The target is an anti-sigma factor antagonist from Pseudomonadota bacteria. Its site spans helices and neighboring loops, mixing nonpolar patches with charged side chains.

Target sequence: MAFSTIVEMNGREAWITLDGELDAGVAGEFRQAIEQVAQHKPEKLVLFASKLQFMASAGLRVLVFAKQHMGREVSIHVVGASGPVLNTLLMSGFDQSVYLQESYP

The starting binder is an antibody Fv: VH: EVQLQQSGPELVKPGASVKISCKASGYDFSEYVINWVKQSPEKSLEWIGEMLVGYNFATYNQNFKAKATLTVDQSSSTAYMQLKSLTSEDSAVYYCARSEFPYGGSDITGMDVWGTGTTVTVSS VL: DIQMTQSPASLSASVGATVTITCRTSENVKNALAWYQQRQGKSPQLLVYAASNLADGVPSRFSGSGSGTQYSLKINSLQSEDVARYYCQHLGIIPYTFGGGTQLEIK

Modelled complex:
Amino acid sequence: MAFSTIVEMNGREAWITLDGELDAGVAGEFRQAIEQVAQHKPEKLVLFASKLQFMASAGLRVLVFAKQHMGREVSIHVVGASGPVLNTLLMSGFDQSVYLQESYP
Amino acid sequence: EVQLQQSGPELVKPGASVKISCKASGYDFSEYVINWVKQSPEKSLEWIGEMLVGYNFATYNQNFKAKATLTVDQSSSTAYMQLKSLTSEDSAVYYCARSEFPYGGSDITGMDVWGTGTTVTVSS
Amino acid sequence: DIQMTQSPASLSASVGATVTITCRTSENVKNALAWYQQRQGKSPQLLVYAASNLADGVPSRFSGSGSGTQYSLKINSLQSEDVARYYCQHLGIIPYTFGGGTQLEIK
Repeated sequence: MAFSTIVEMNGREAWITLDGELDAGVAGEFRQAIEQVAQHKPEKLVLFASKLQFMASAGLRVLVFAKQHMGREVSIHVVGASGPVLNTLLMSGFDQSVYLQESYP
Repeated sequence: EVQLQQSGPELVKPGASVKISCKASGYDFSEYVINWVKQSPEKSLEWIGEMLVGYNFATYNQNFKAKATLTVDQSSSTAYMQLKSLTSEDSAVYYCARSEFPYGGSDITGMDVWGTGTTVTVSS
Repeated sequence: DIQMTQSPASLSASVGATVTITCRTSENVKNALAWYQQRQGKSPQLLVYAASNLADGVPSRFSGSGSGTQYSLKINSLQSEDVARYYCQHLGIIPYTFGGGTQLEIK
């Protein structure tokens, strides 16, 4: 399954849509999207994960990077995560560092 | 030379706690991950959890969330694992092990350097 | 959790033989698969990472292969020093589970 990201600035919010399987080989594409939006110093990062079918530990590590890199003032929202992706976020305890929600807003 | 030196053996009573240290040398401690692994007397290996050292962020095997707490002191290049409420089932050799912190497309390298091991014996 | 089925549990072979140890995973681990050697009384040592890459200092008679849910460690020209216990481990998603191990002996 191919992996892709769509990056979008919406006012003071950064939107990243995640599609496919986020394995170690493509985690760099996700990191690059984070770095791209961080340059705009958004107030909020929204990750649309409803089409994200898999996330390896490398993807979780990019989320840890994003939280630290963008700063404590930027809230991170993970929207529509389900199945194995949701389980990875819950098992890692990273759900306490982001807002998990079914829909956005 | 990259090394992980662990604290010495522990003989403890049921219900006690123990804190195992893992002192790193020969590399940039903050750029790596420290894993903790249990080896039972039957030789099975269980991954306990990992500490993303530079981020002070630990993740755990669900089976060990109530048993283990991972901490790190970056200034002394030392990782710690505390095991609480010990029972005879916790008697094992415990290892720390380094792995790379890949994000951005790096291959997963596994646990390339292992500590010396710490034997914990829980007796009545 | 991803289950790791390692076989055989033990094997015995002559010096110079070729042996193969297999590791089956309950889910595709996308080549995030490592092999370790543990000699008696010693810490484990990394042999292979990412399914097929030899770790630094590992003799070329060791090789890893496989993909998806099936992986193998092959030892060509078995040496007496290869007496050890061997483990596979996946590193795809937490928890990073190990195979049950394979004890290798020399006949």

Binder residues carry the label VH or VL and are numbered sequentially along each chain; unlabelled residues are the target's. All structures and outcomes here are a structural model's predictions, plausible but untested by experiment.

What happens with histidine in place of VH Tyr55 and threonine in place of VH Gly105? The candidate is predicted to bind worse than the start. The tyrosine rests against the target's Val64, Phe65 and Gln68, while the glycine only grazes the surface. The candidate cannot be placed reliably, so its contacts are unknown and neither mutation can be singled out.

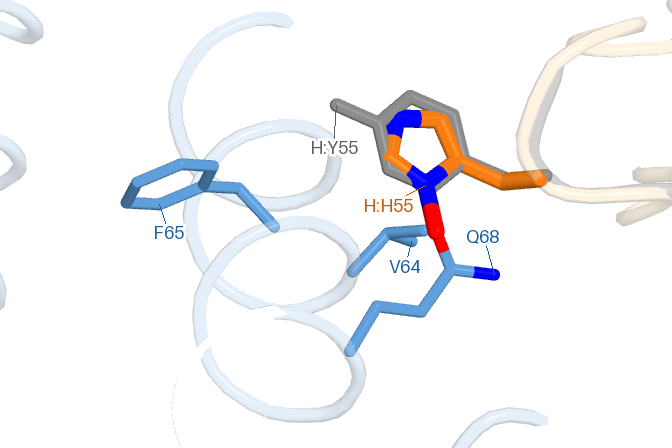
Histidine (orange) in place of VH Tyr55 (gray), with target Val64, Phe65 and Gln68 (blue). These views use one predicted model apiece and draw its polar contacts as dashes; only those that persist from model to model count as bonds in the text.

How does the start fare with aspartate in place of VH Glu50 and glutamate in place of VH Phe101? Predicted binding is much weaker. Both original residues engage the target's Arg61, through a salt bridge and ring packing respectively. Shortening the acid and removing the ring may undo this, though no dependable structure emerges to confirm it.

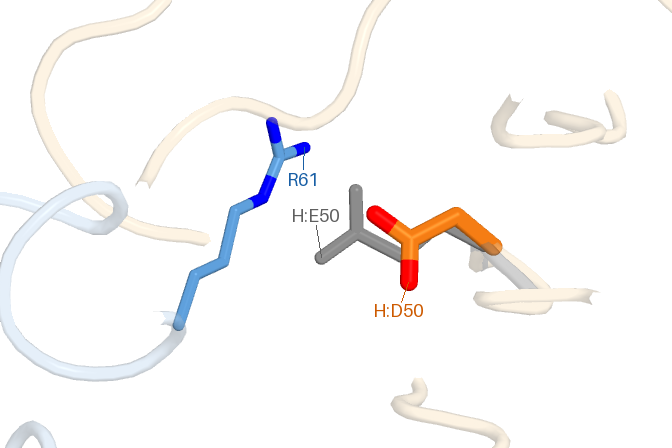
Aspartate in place of VH Glu50, overlaid on the earlier pose beside target Arg61.

What about aspartate in place of VH Tyr103 and threonine in place of VL Ile93? This pair comes out behind the start in the prediction. The tyrosine lies against Arg31 and Phe65, the isoleucine against Phe54. Smaller, more polar replacements plausibly cover these surfaces poorly, but the candidate's placement is uncertain.

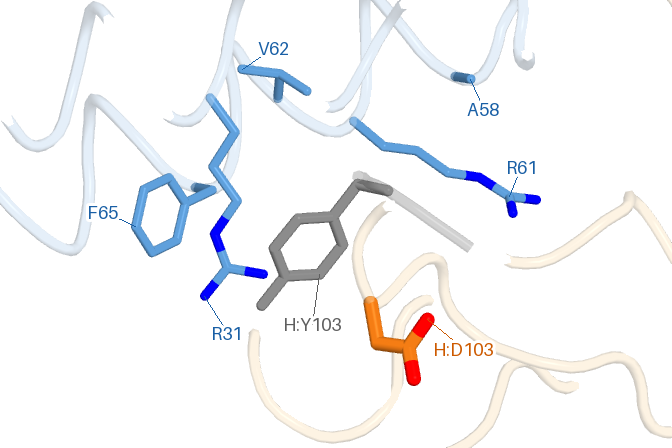
Aspartate in place of VH Tyr103, overlaid on the earlier pose near target Arg31, Arg61 and Phe65.

What does arginine in place of VL Lys30 do? It is expected to help, and this candidate becomes the running best. Like the lysine, the arginine in this first light-chain loop forms a salt bridge with Glu21 and touches Asp23 and Phe54. The unchanged contacts do not explain the gain, although arginine's broader charged group may suit the two acids.

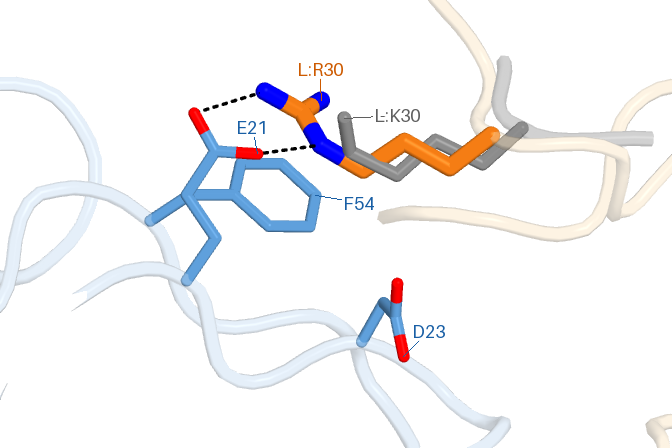
Arginine in place of VL Lys30, with target Glu21, Asp23 and Phe54.

What follows from phenylalanine in place of VH Leu52 and glutamate in place of VL Gly92? Predicted binding is stronger, and both are kept. The phenylalanine meets Arg61 and Val64, as the leucine does. The glutamate retains a backbone hydrogen bond with Ser57 and adds packing against Phe54. Meanwhile VH Tyr55 leaves Phe65, reaches Lys67 and Phe94, and hydrogen-bonds to Ser97. Either mutation could be responsible.

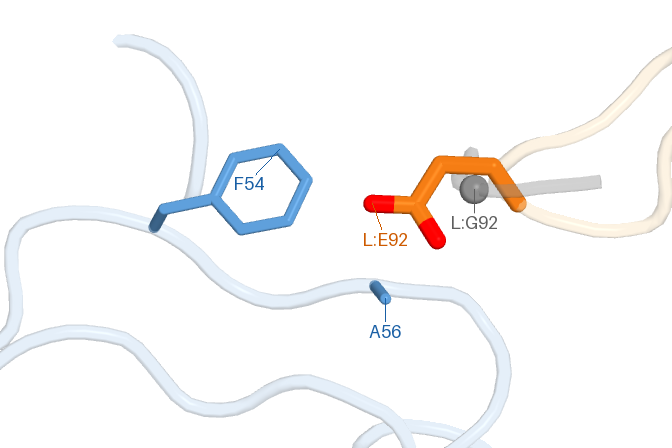
Glutamate in place of VL Gly92, with target Phe54 and Ala56.

How about phenylalanine in place of VH Gly105 and glutamate in place of VL Ala32? The candidate comes out ahead in the prediction and becomes the running best. The ring only brushes Arg31, but the glutamate settles against Ala24, where the alanine has no lasting contact. VH Ile108 loses Ala24 and Ala58. The light chain appears to take over at Ala24, though the credit cannot be divided.

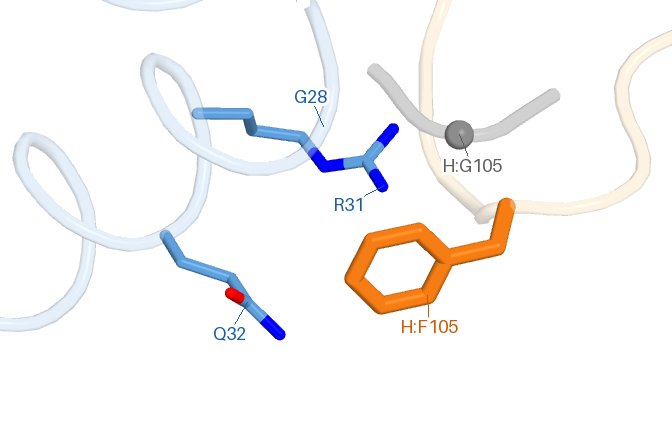
Phenylalanine in place of VH Gly105, with target Gly28, Arg31 and Gln32.

What comes of aspartate in place of VH Phe105 and serine in place of VL Ile94? Together they are expected to hurt badly. The aspartate, like the ring, hardly reaches Arg31. The serine keeps the backbone hydrogen bond to Ser57 but loses isoleucine's packing against Ser92, and VH Tyr55 parts from Lys67, Phe94 and Ser97. These losses seem to outweigh new contacts elsewhere with Arg31 and Thr88.

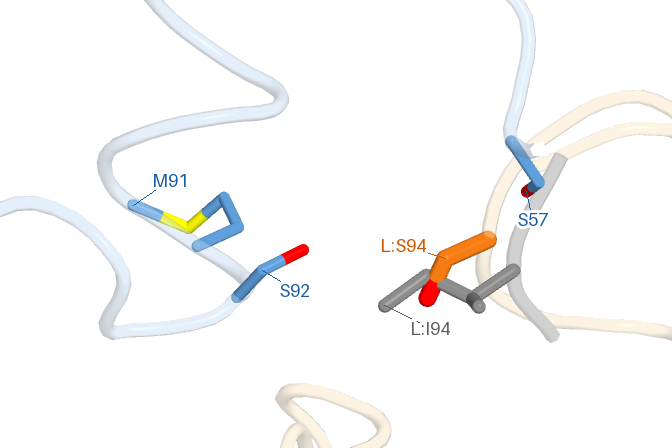
Serine in place of VL Ile94, with target Ser57, Met91 and Ser92.

What is the effect of threonine in place of VH Tyr55? The candidate is predicted to bind far worse than the running best. From the second heavy-chain loop, tyrosine spans Val64, Lys67 and Phe94 and hydrogen-bonds to Ser97. Threonine touches only Val64 and Gln68. It also carries a hydroxyl, but is probably too short to cover this patch.

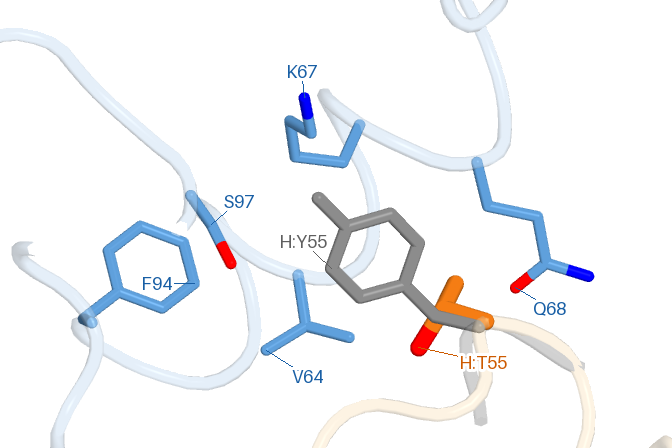
Threonine in place of VH Tyr55, with target Val64, Lys67, Gln68, Phe94 and Ser97.

And glutamine in place of VH Tyr55? Predicted binding is again much weaker. Although longer than threonine, glutamine also reaches only Val64 and Gln68, and closer contact between VH Phe105 and Arg31 does not compensate. The patch seems to favor a broad ring with a polar tip.

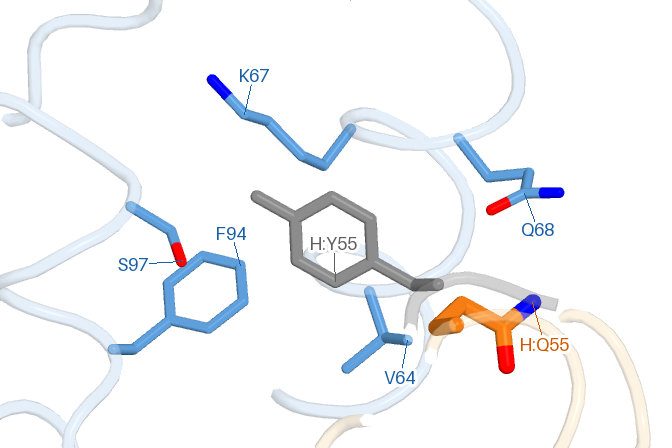
Glutamine in place of VH Tyr55, with target Val64, Lys67, Gln68, Phe94 and Ser97.

What does tyrosine in place of VH Gly54 bring? It comes out far behind in the prediction. The new ring leans on Gln68, which glycine scarcely touches, but the adjacent VH Tyr55 loses Phe94. Added bulk, or the loss of glycine's backbone freedom, may shift the loop.

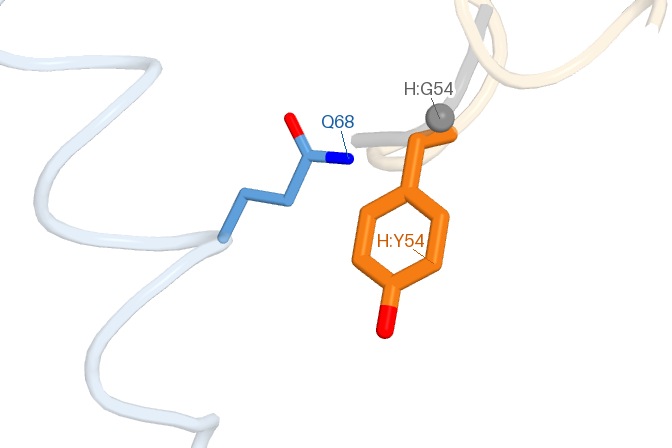
Tyrosine in place of VH Gly54, with target Gln68.

How do tyrosine in place of VH Ser30 and leucine in place of VL Glu32 fare? The candidate is predicted to bind much worse. The serine skims Gln68, whereas the tyrosine finds no stable partner. Leucine retains only a faint version of glutamate's contact with Ala24. Although VH Tyr103 gains Arg31, VH Tyr55 loses Phe94 and Ser97, so the cost may arise on either chain.

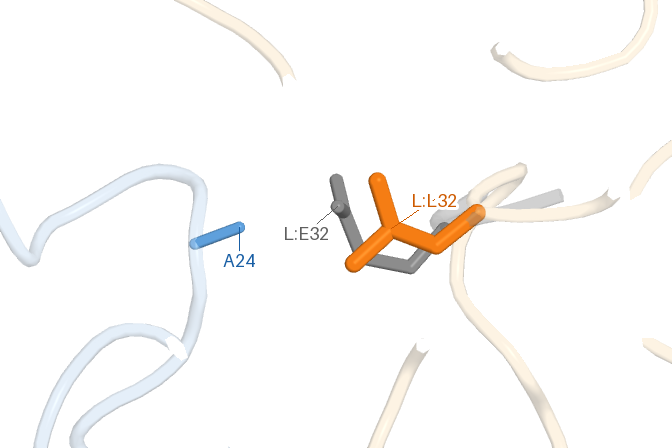
Leucine in place of VL Glu32, with target Ala24.

What happens with serine in place of VH Thr59? Predicted binding is about level, and the running best keeps its threonine. Both side chains sit against Ser92, suggesting that threonine's extra methyl group contributes little.

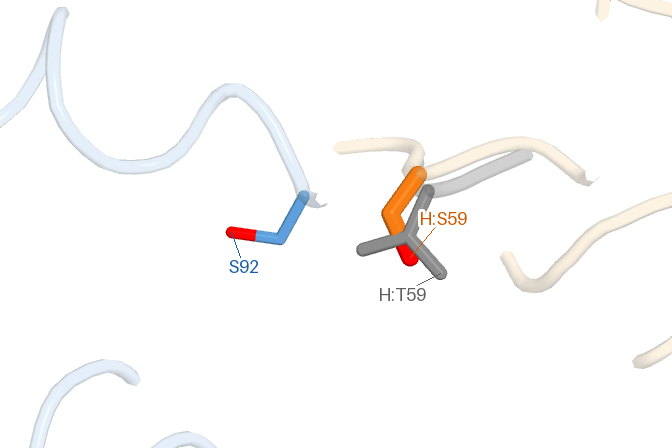
Serine in place of VH Thr59, with target Ser92.

What about valine in place of VH Phe57 and methionine in place of VL Arg30? The pair is expected to hurt greatly. Valine keeps Phe94 and picks up Ser97, but gives up the ring's contacts with Val64 and Gly93. Uncharged methionine loses Phe54 and the salt bridges that arginine now makes with both Glu21 and Asp23. VH Tyr55 also loses Phe94 and Ser97. New hydrogen bonds involving Leu90, Ser92 and Ser57 apparently cannot offset this, and each mutation's share is unknown.

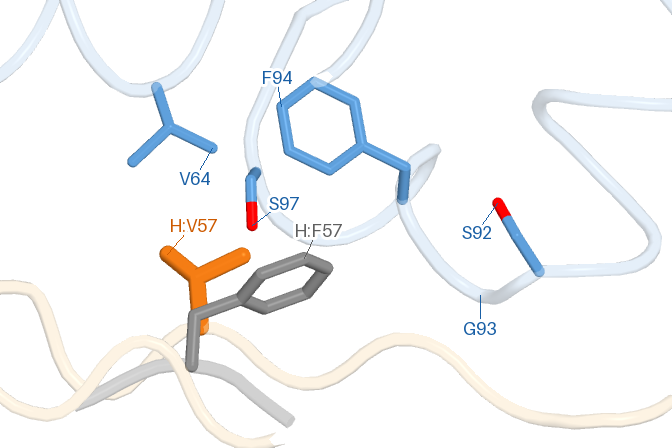
Valine in place of VH Phe57, with target Val64, Gly93, Phe94 and Ser97.

What does serine in place of VH Gly104 do? Predicted binding is weaker. Either residue makes only glancing contact with Arg31, but with serine VH Phe101 loses Phe65 while VH Phe105 gains Arg31. Glycine may permit a shape of the third heavy-chain loop that fits the target more closely.

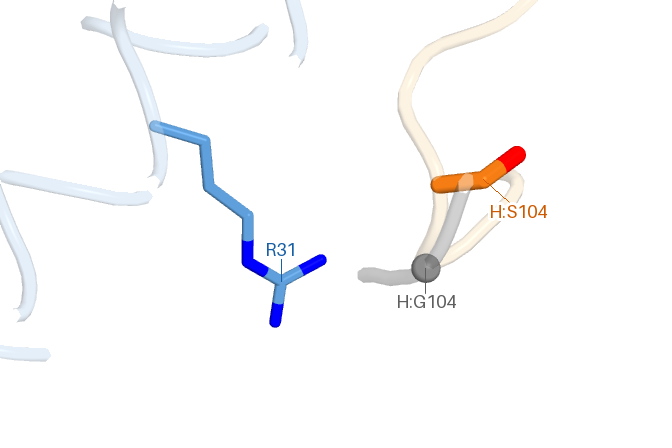
Serine in place of VH Gly104, with target Arg31.

How does leucine in place of VL Glu92 fare? It comes out ahead in the prediction and is kept. Leucine preserves the Phe54 contact and the backbone pairing with Ser57, adding contact with Ala56 and further backbone hydrogen bonding to Ser57. Elsewhere, the VH Ser30 backbone hydrogen-bonds to Gln68, and VL Glu32 to the Ala24 backbone. A nonpolar side chain probably suits Phe54 and Ala56 better than an acid, particularly with Asp23 nearby.

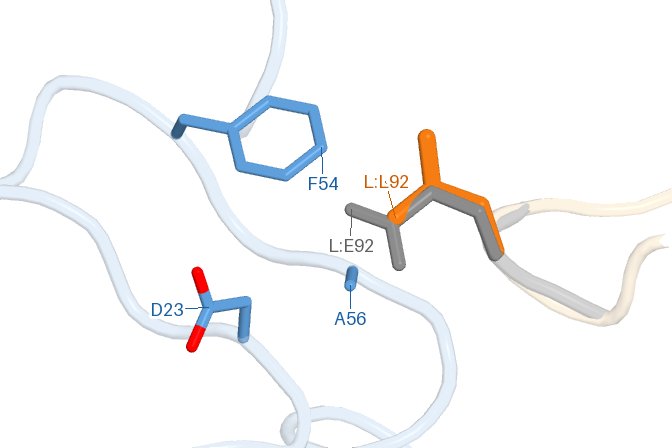
Leucine in place of VL Glu92, with target Asp23, Phe54 and Ala56.

The overall best design carries VH Phe52, VH Phe105, VL Arg30, VL Glu32 and VL Leu92. It is predicted to bind far better than the start, and its interface is modelled with confidence.

Final sequence: VH: EVQLQQSGPELVKPGASVKISCKASGYDFSEYVINWVKQSPEKSLEWIGEMFVGYNFATYNQNFKAKATLTVDQSSSTAYMQLKSLTSEDSAVYYCARSEFPYGFSDITGMDVWGTGTTVTVSS VL: DIQMTQSPASLSASVGATVTITCRTSENVRNELAWYQQRQGKSPQLLVYAASNLADGVPSRFSGSGSGTQYSLKINSLQSEDVARYYCQHLLIIPYTFGGGTQLEIK

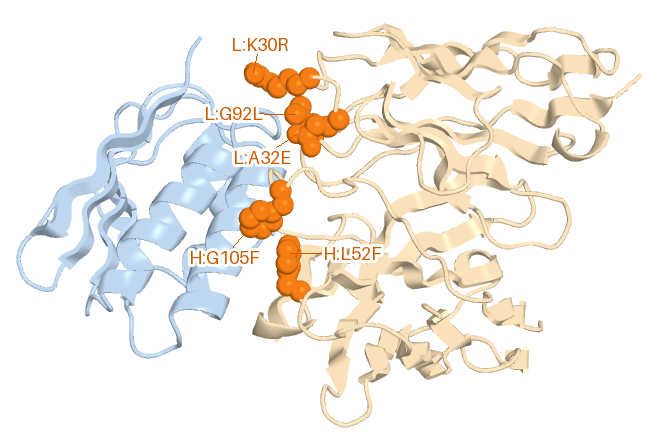
The final complex, with the target pale blue, the binder pale orange and side chains that differ from the start as orange spheres.

The predictions favor aromatic heavy-chain residues over the target's Arg61, Val64, Phe65 and Phe94. The clearest case is VH Tyr55, which combines broad packing with a hydrogen bond to Ser97. VH Phe52, VH Phe57, VH Phe101 and VH Tyr103 extend this cover, though each is tested only alongside another mutation.

On the light chain, they favor arginine at VL 30 facing Glu21 and Asp23, and nonpolar leucine at VL 92 against Phe54 and Ala56. Around these, VL Ile93 and VL Ile94 supply packing, and VL Tyr96 hydrogen-bonds to Ser57. VL Glu32 and VH Phe105 are supported only as a pair, while VH 59 accepts serine or threonine.

The predictions argue against threonine or glutamine at VH 55, against trading large packing residues for small or acidic ones, and against the side chains tried at VH Gly54 and VH Gly104, where a new contact comes at the price of one made by a nearby aromatic ring.